Designing a nanobody against a DUF3000 domain protein

The site on this actinomycete DUF3000 domain-containing protein posed a problem of mixed chemistry. Its strands presented a phenylalanine and a pair of valines amid several arginines and acidic residues, so a binder had to cover a small greasy patch while accommodating the charges around it. The binder was a nanobody of 122 residues. All structures and binding outcomes here came from prediction, and none was measured.

Target sequence: MHSVPQPHEAFEARVRPLLDVPIRPEFSIEQTPSPQRLAPQAFTLTADAVTDGSSATVGTHVESASGRFVVLHDPDGVDEWEGNDRIVIFARCDVEPELLADPLIHEVAWSWVTEALDNHQVAQVGGTVTVSSGTSFGSMAERPGDGLVEIRASWTPLDGDLTVHLSLWVEILATLAGLPPVSAGVATMGGRRATHT

Starting nanobody: QVQLVESGGGSVQPGESLRLSCQASGRISDIFTMAWYRQAPGKQRELVARIYGGGSTGYGDSAWGRFTISRDNTRNTVYLQMTSLNVEDTAVYYCNGEKFNDDNAGELDNYWGRGTQVTVSS

The predicted pose of the binder on its target:
């Protein structure tokens, strides 16, 4: 009688729904190889910008957006996580010169993480924000500087519904890319974000 | 360790085309992004084109509309098709790959090729 899943099979059942979550149309998400040495089990998604041409004419940085979402699982638990599961995210996008010039850019970008997590059951939240930029000199001095922001974050999910945490990562990436929030759209005529391509 | 080897550089006249190739020693499906950079004499290295794992692409200002990046996962190769070349495109072109670190899920390792020379002269 084998109706009861083994611990490995139980993790696979928990991550399988992640492949079916509807994702806003600006991004394409696919499963990619997981880190080999961080936990007994892992599941990984990578996000890229969709380049079908319609979004490319909007004049946003969304075309440079990319990210990674990793679920790590150790059935014995990990003391540093204070749990059995760990979410690790990466998000990267070019940013507007106005944001790059903000002296609080690191804090602003981190606030997108903390605001996304605010009403959710998580523990051991941590991460880094990295800002990379260039500045022109001499005859090129009037050109705006270019730059990008990378957000690395991890947290312990305290509930079993990993699809919630996937959605949090997608919204962090979307905010970094300068995209508007996805509306619920229940009462609005044109509230579907999936059709703006 | 990932090794990247560029090829396809050479001398051409303005208006002509070239295709650069970058072959990886490992599976390019394991690489987060692949990119072409270039460095002209006296200038900083600049992004030409980037391709992500899902196939989306991005282009630097100098390449937009004239160059196309593509990949072939079965050959572990990334291409840069360059058309309408002009003298300003003379540079060493470098292949770059970013791969997430197996020991730290949030970290990217960068790999660079040695570069291939492209010279556009009348």

Residues are numbered sequentially along each chain, not by an antibody scheme. In the starting model, the binder's Phe32 (CDR1), Phe100 and Leu108 (both CDR3) converged on the target's Phe90. CDR2 lay against target Asp48, Ala49 and Ser66, while Glu98 and Asp103 of CDR3 formed salt bridges with target Arg92 and Arg37, respectively. Each variant was made from, and compared with, the best design up to that point, called the parent sequence.

1. Carrying D30Q in CDR1, the binder was predicted to interact with the target far more weakly than the parent sequence did. Asp30 had only grazed the target's Pro33, and the glutamine variant could not be placed on the target with confidence. So marginal a contact did not explain the loss. The aspartate may have mattered through its charge or by shaping the loop, and it was kept.

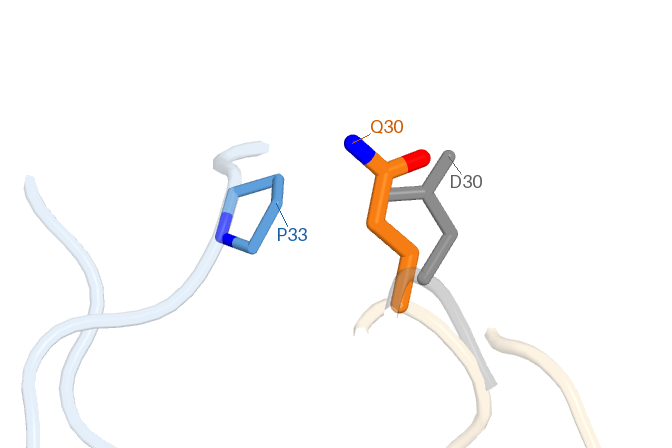
D30Q near target Pro33, with the variant laid onto the parent's pose, the old side chain in gray, the new one in orange and the target in blue. These views use one predicted model apiece and draw its polar contacts as dashes; the text counts only contacts that most of the models share.

2. Modeling suggested that, upon E98D in CDR3, the binder lost much of its affinity. Glu98 had formed a salt bridge with the target's Arg92, whereas Asp98 yielded no reliable complex. Aspartate has the same charge but is one methylene shorter, so the likely problem was reach. The position kept its glutamate.

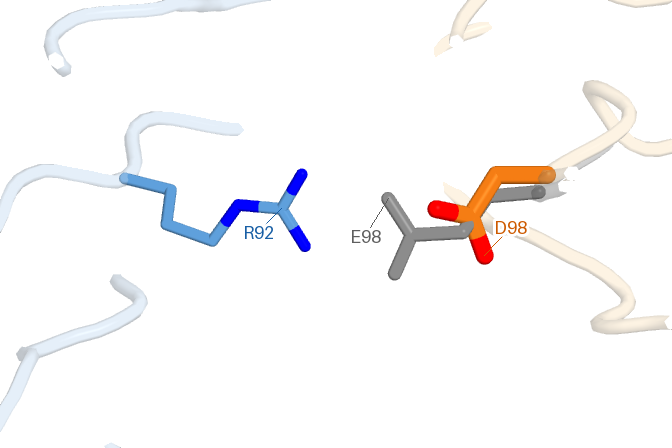
E98D and target Arg92, with the variant superposed on the parent's pose.

3. With I31F in CDR1 and G53N in CDR2, the predicted interface was better than that of the parent sequence. Neither isoleucine nor phenylalanine at position 31 made a lasting target contact. Gly53 had brushed the target's Glu30 and Asp48, and Asn53 added only a light touch on Thr32. Farther away, the binder's framework gained contacts, with Lys43 against target Met140 and Glu46 in a salt bridge with target Arg143. This may have reflected a small shift in how the nanobody sat, but neither substitution could be credited alone. Both were carried forward.

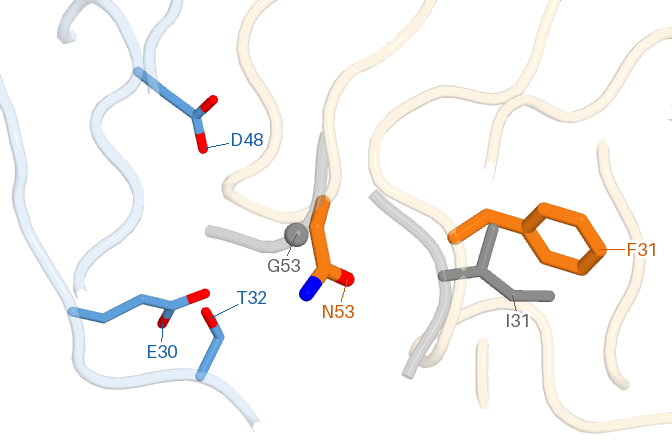
I31F and G53N, shown with target Glu30, Thr32 and Asp48.

4. The variant bearing G106D in CDR3 was predicted to bind more strongly than the parent sequence. Gly106 had offered only a backbone hydrogen bond to the target's Arg152. Asp106 kept that bond and also packed against target Val88 and Arg152, while the binder's Asp102 gained contact with target Gln36 and its Ala105 with target Val70. An acid beside an arginine is chemically reasonable, but no salt bridge appeared, so the benefit more plausibly came from filling space and settling the loop. This variant became the parent sequence.

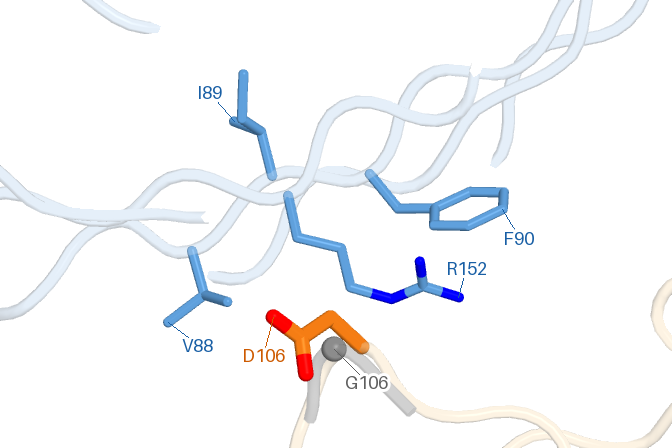
G106D among target Val88, Ile89, Phe90 and Arg152.

5. Upon F100P in CDR3, the modeled affinity fell sharply. The binder's Phe100 had packed against both Arg68 and Phe90 of the target, and Pro100 reached only Arg68. A phenyl ring can lie against a guanidinium group and another aromatic ring at once, and losing that double contact was the probable cost. Proline may also have strained the loop. The substitution was discarded.

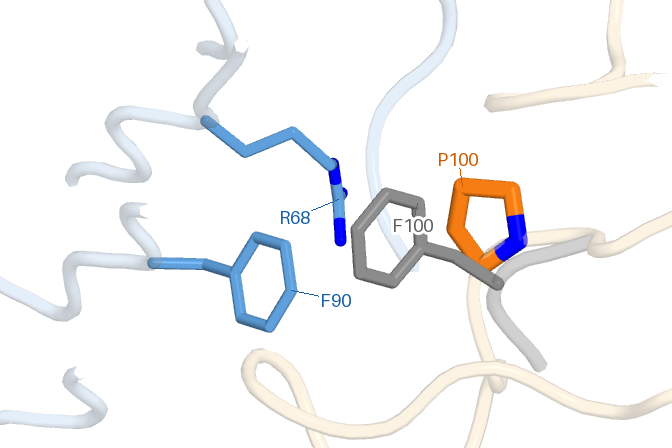
F100P beside target Arg68 and Phe90.

6. For F100I, the interface was likewise computed to be far worse than that of the parent sequence. In place of the phenylalanine's contacts with target Arg68 and Phe90, there was no dependable binding arrangement at all. Isoleucine is hydrophobic and lacks proline's backbone ring, which suggested that the missing aromatic side chain was the problem common to both. Phe100 stayed.

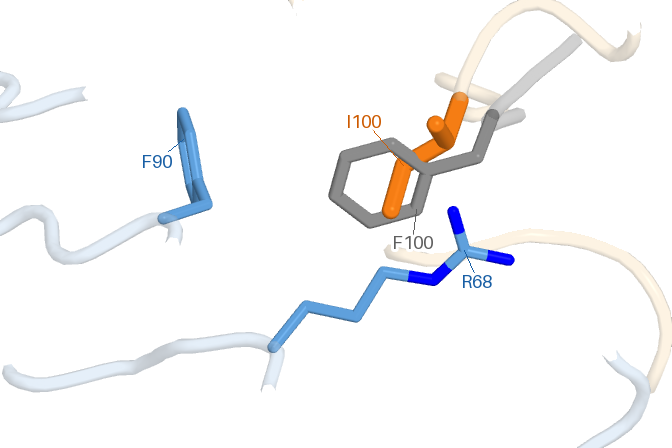
F100I with target Arg68 and Phe90, the variant overlaid on the parent's pose.

7. Carrying F100L, the binder had a much weaker predicted interaction than the parent sequence. Again no convincing pose replaced the packing on target Arg68 and Phe90. Leucine branches at the same carbon as phenylalanine and is its closest aliphatic stand-in, so the three substitutions together pointed to a need for the broad, flat ring beyond simple hydrophobicity. The parent sequence was unchanged.

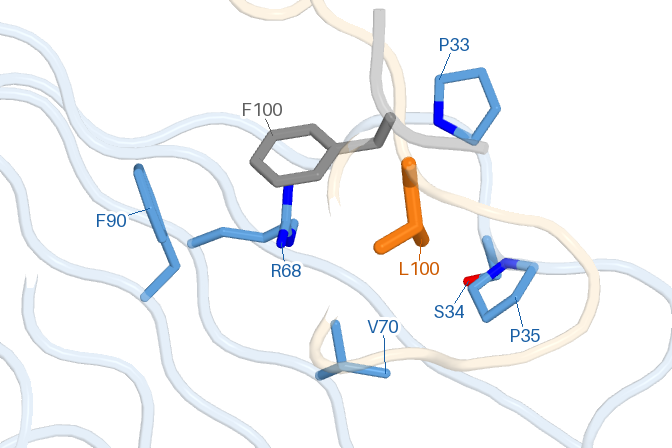
F100L shown with target Pro33, Ser34, Pro35, Arg68, Val70 and Phe90.

8. Modeling indicated that L108F in CDR3 cost the binder affinity. Leu108 had rested on the target's Phe90, and Phe108 kept that contact while extending to Arg92. The added contact brought no benefit, perhaps because the larger, stiffer side chain crowded the arginine that paired with the binder's Glu98. Leucine was retained.

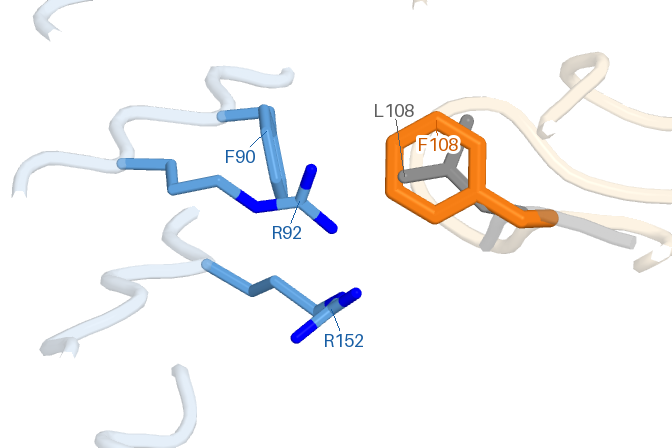
L108F near target Phe90, Arg92 and Arg152.

9. With D106F and E107D together in CDR3, the predicted interface was worse than that of the parent sequence. Phe106 preserved the aspartate's packing on target Val88 and Arg152 and its backbone hydrogen bond to Arg152, and it also reached Ala153. Glu107 had just skimmed Arg152, whereas the shorter Asp107 held no persistent contact, and the binder's Ala105 came away from target Val70. The loop may have been displaced, but the loss could not be assigned to either substitution alone. Neither was kept.

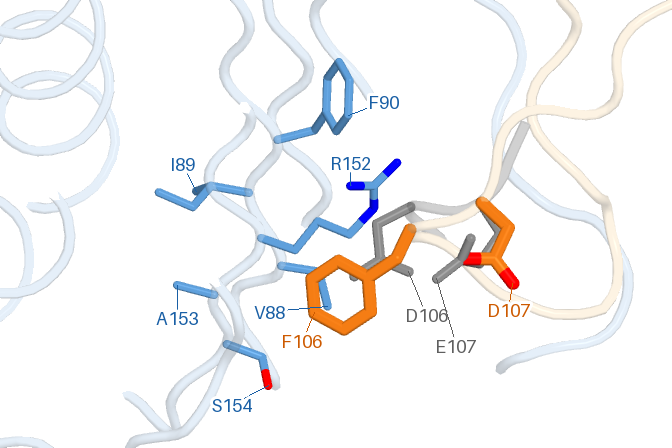
D106F and E107D with target Val88, Ile89, Phe90, Arg152, Ala153 and Ser154.

10. The binder carrying G54H in CDR2 was predicted to bind about as well as the parent sequence. Gly54 had made a backbone hydrogen bond to the target's Asp48. His54 preserved it, packed along target Ile29, Glu30, Thr46, Ala47 and Asp48, and hydrogen-bonded to Thr46 and the backbone of Ser28. A close approach between like charges, the binder's Asp61 and the target's Asp146, also disappeared. These apparent gains did not account for the unchanged outcome, though the cost of desolvating histidine or giving up glycine's backbone freedom might have offset them. Gly54 remained.

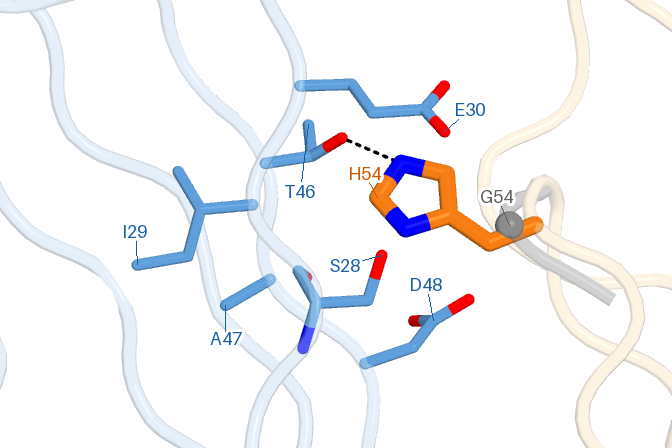
G54H alongside target Ser28, Ile29, Glu30, Thr46, Ala47 and Asp48.

11. Upon F32W in CDR1, the models showed a large loss of affinity. Phe32 had nestled against the target's Thr46, Ser66, Gly67 and Phe90. Trp32 kept Ser66 and Phe90 but traded Thr46 and Gly67 for Arg92, and the binder's Asp102 lost its packing on target Gln36. The indole was probably too large for the shallow recess over the glycine, so an aromatic ring was not sufficient in itself. The substitution was not carried forward.

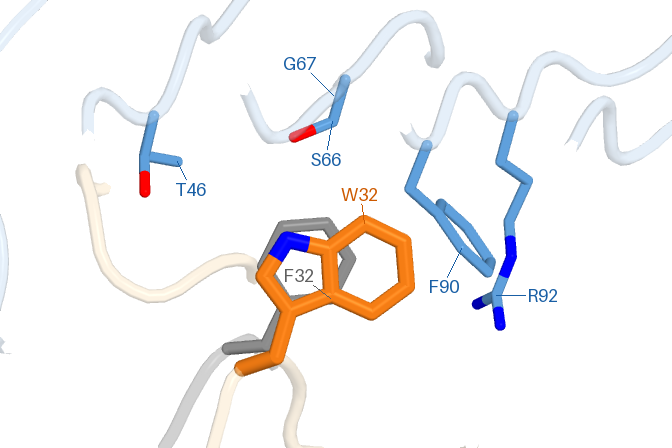
F32W among target Thr46, Ser66, Gly67, Phe90 and Arg92.

12. For T33A in CDR1, the computed interface was better than that of the parent sequence. Threonine and alanine both made only glancing contact with the target's Arg92, but with alanine present the binder's Tyr52 packed against that arginine. Removing the branched side chain plausibly made room for the two to meet, an indirect gain from a smaller residue. This variant became the parent sequence.

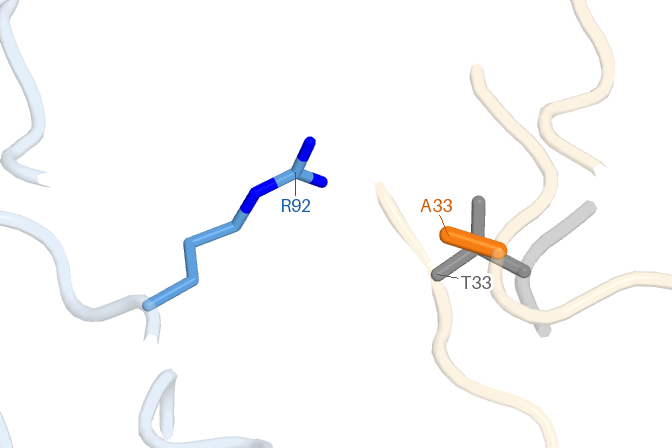
T33A next to target Arg92.

13. Carrying D106W in CDR3, the binder roughly matched the parent sequence in predicted binding. Trp106 kept the aspartate's contacts with target Val88 and Arg152, including the backbone hydrogen bond, and spread onto Phe90, Ala153 and Ser154. Elsewhere, the binder's Phe32 met target Arg92, its Asn53 hydrogen-bonded to target Glu30, and its Asp61 no longer lay close to target Asp146. The tie suggested that position 106 did not require a negative charge and that extra bulk brought no net gain. Asp106 stayed.

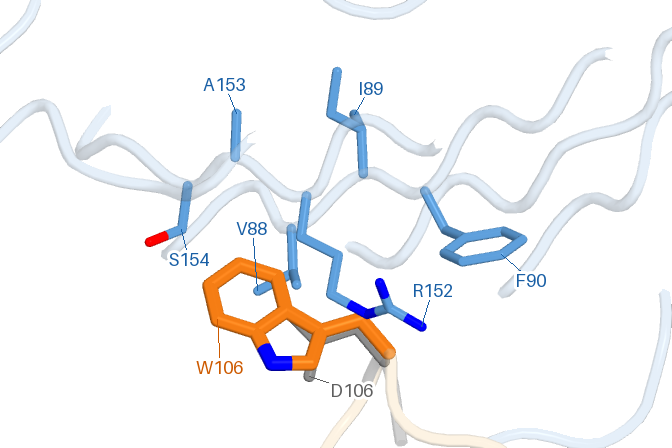
D106W with target Val88, Ile89, Phe90, Arg152, Ala153 and Ser154.

14. Modeling suggested that Y52F in CDR2 greatly reduced affinity. Tyr52 had packed on the target's Ser64, Ser66 and Arg92. Phe52 kept Ser66 and touched Asp48 but lost Ser64 and Arg92, while the binder's Phe32 regained contact with target Thr46. Since only a hydroxyl had been removed, that group probably held the ring in position on this polar surface. Tyr52 had hydrogen-bonded to the Ser64 backbone in the starting model, although that bond was not evident in the parent sequence. Tyrosine was kept.

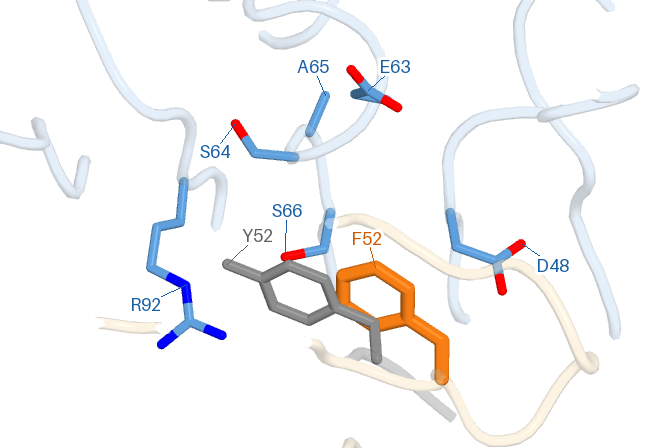
Y52F shown with target Asp48, Glu63, Ser64, Ala65, Ser66 and Arg92.

15. With L108S in CDR3, the predicted interface was far worse than that of the parent sequence. Leu108 had covered part of the target's Phe90, and the serine variant found no well-defined position on the target. A small polar side chain would leave that ring poorly buried. Taken with L108F, this suggested that the position needed a nonpolar residue of about leucine's size, and the substitution was dropped.

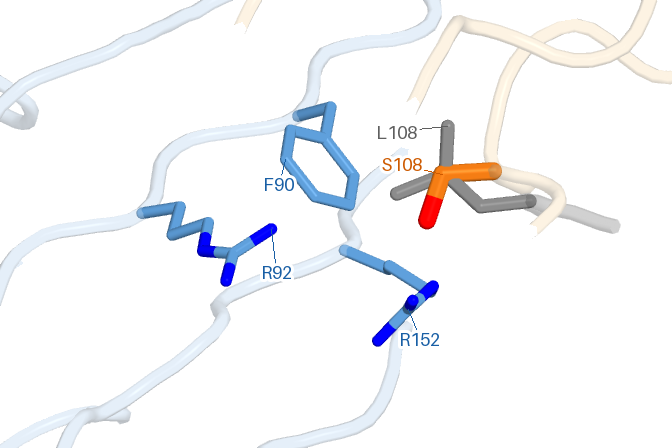
L108S near target Phe90, Arg92 and Arg152.

The best design overall came from variant 12 and carried I31F, T33A, G53N and G106D. It was predicted to bind far better than the starting nanobody, with a confidently modeled interface.

Final nanobody: QVQLVESGGGSVQPGESLRLSCQASGRISDFFAMAWYRQAPGKQRELVARIYNGGSTGYGDSAWGRFTISRDNTRNTVYLQMTSLNVEDTAVYYCNGEKFNDDNADELDNYWGRGTQVTVSS

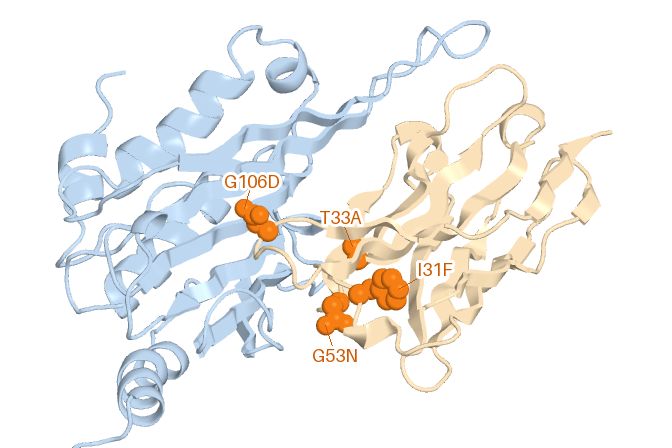
The final complex, with the target in pale blue, the binder in pale orange and the side chains that differ from the start as orange spheres.

The predictions favored a binder that enclosed the target's Phe90 with three closely fitted side chains: phenylalanine at 32, phenylalanine at 100, which also lay against target Arg68, and leucine at 108. Around target Arg92 they favored the full reach of Glu98, a tyrosine with its hydroxyl at 52, and a small residue at 33. Position 106 did better with aspartate than with glycine against target Val88 and Arg152, and tryptophan served about equally. Asp30 was worth keeping for reasons the contacts did not reveal, and Phe31 and Asn53 were supported only as a pair. The salt bridge from Asp103 to target Arg37 and the backbone hydrogen bonds from binder positions 54, 105 and 106 were present in both the starting and final models, though their importance went untested.

The models argued against enlarging positions 32 or 108, making 108 small and polar, replacing the ring at 100 with an aliphatic side chain, shortening the acid at 98, or removing the hydroxyl at 52. Added contacts alone, as with His54 and Trp106, did not improve predicted binding, which appeared to depend more on the exact fit around the target's Phe90 and Arg92.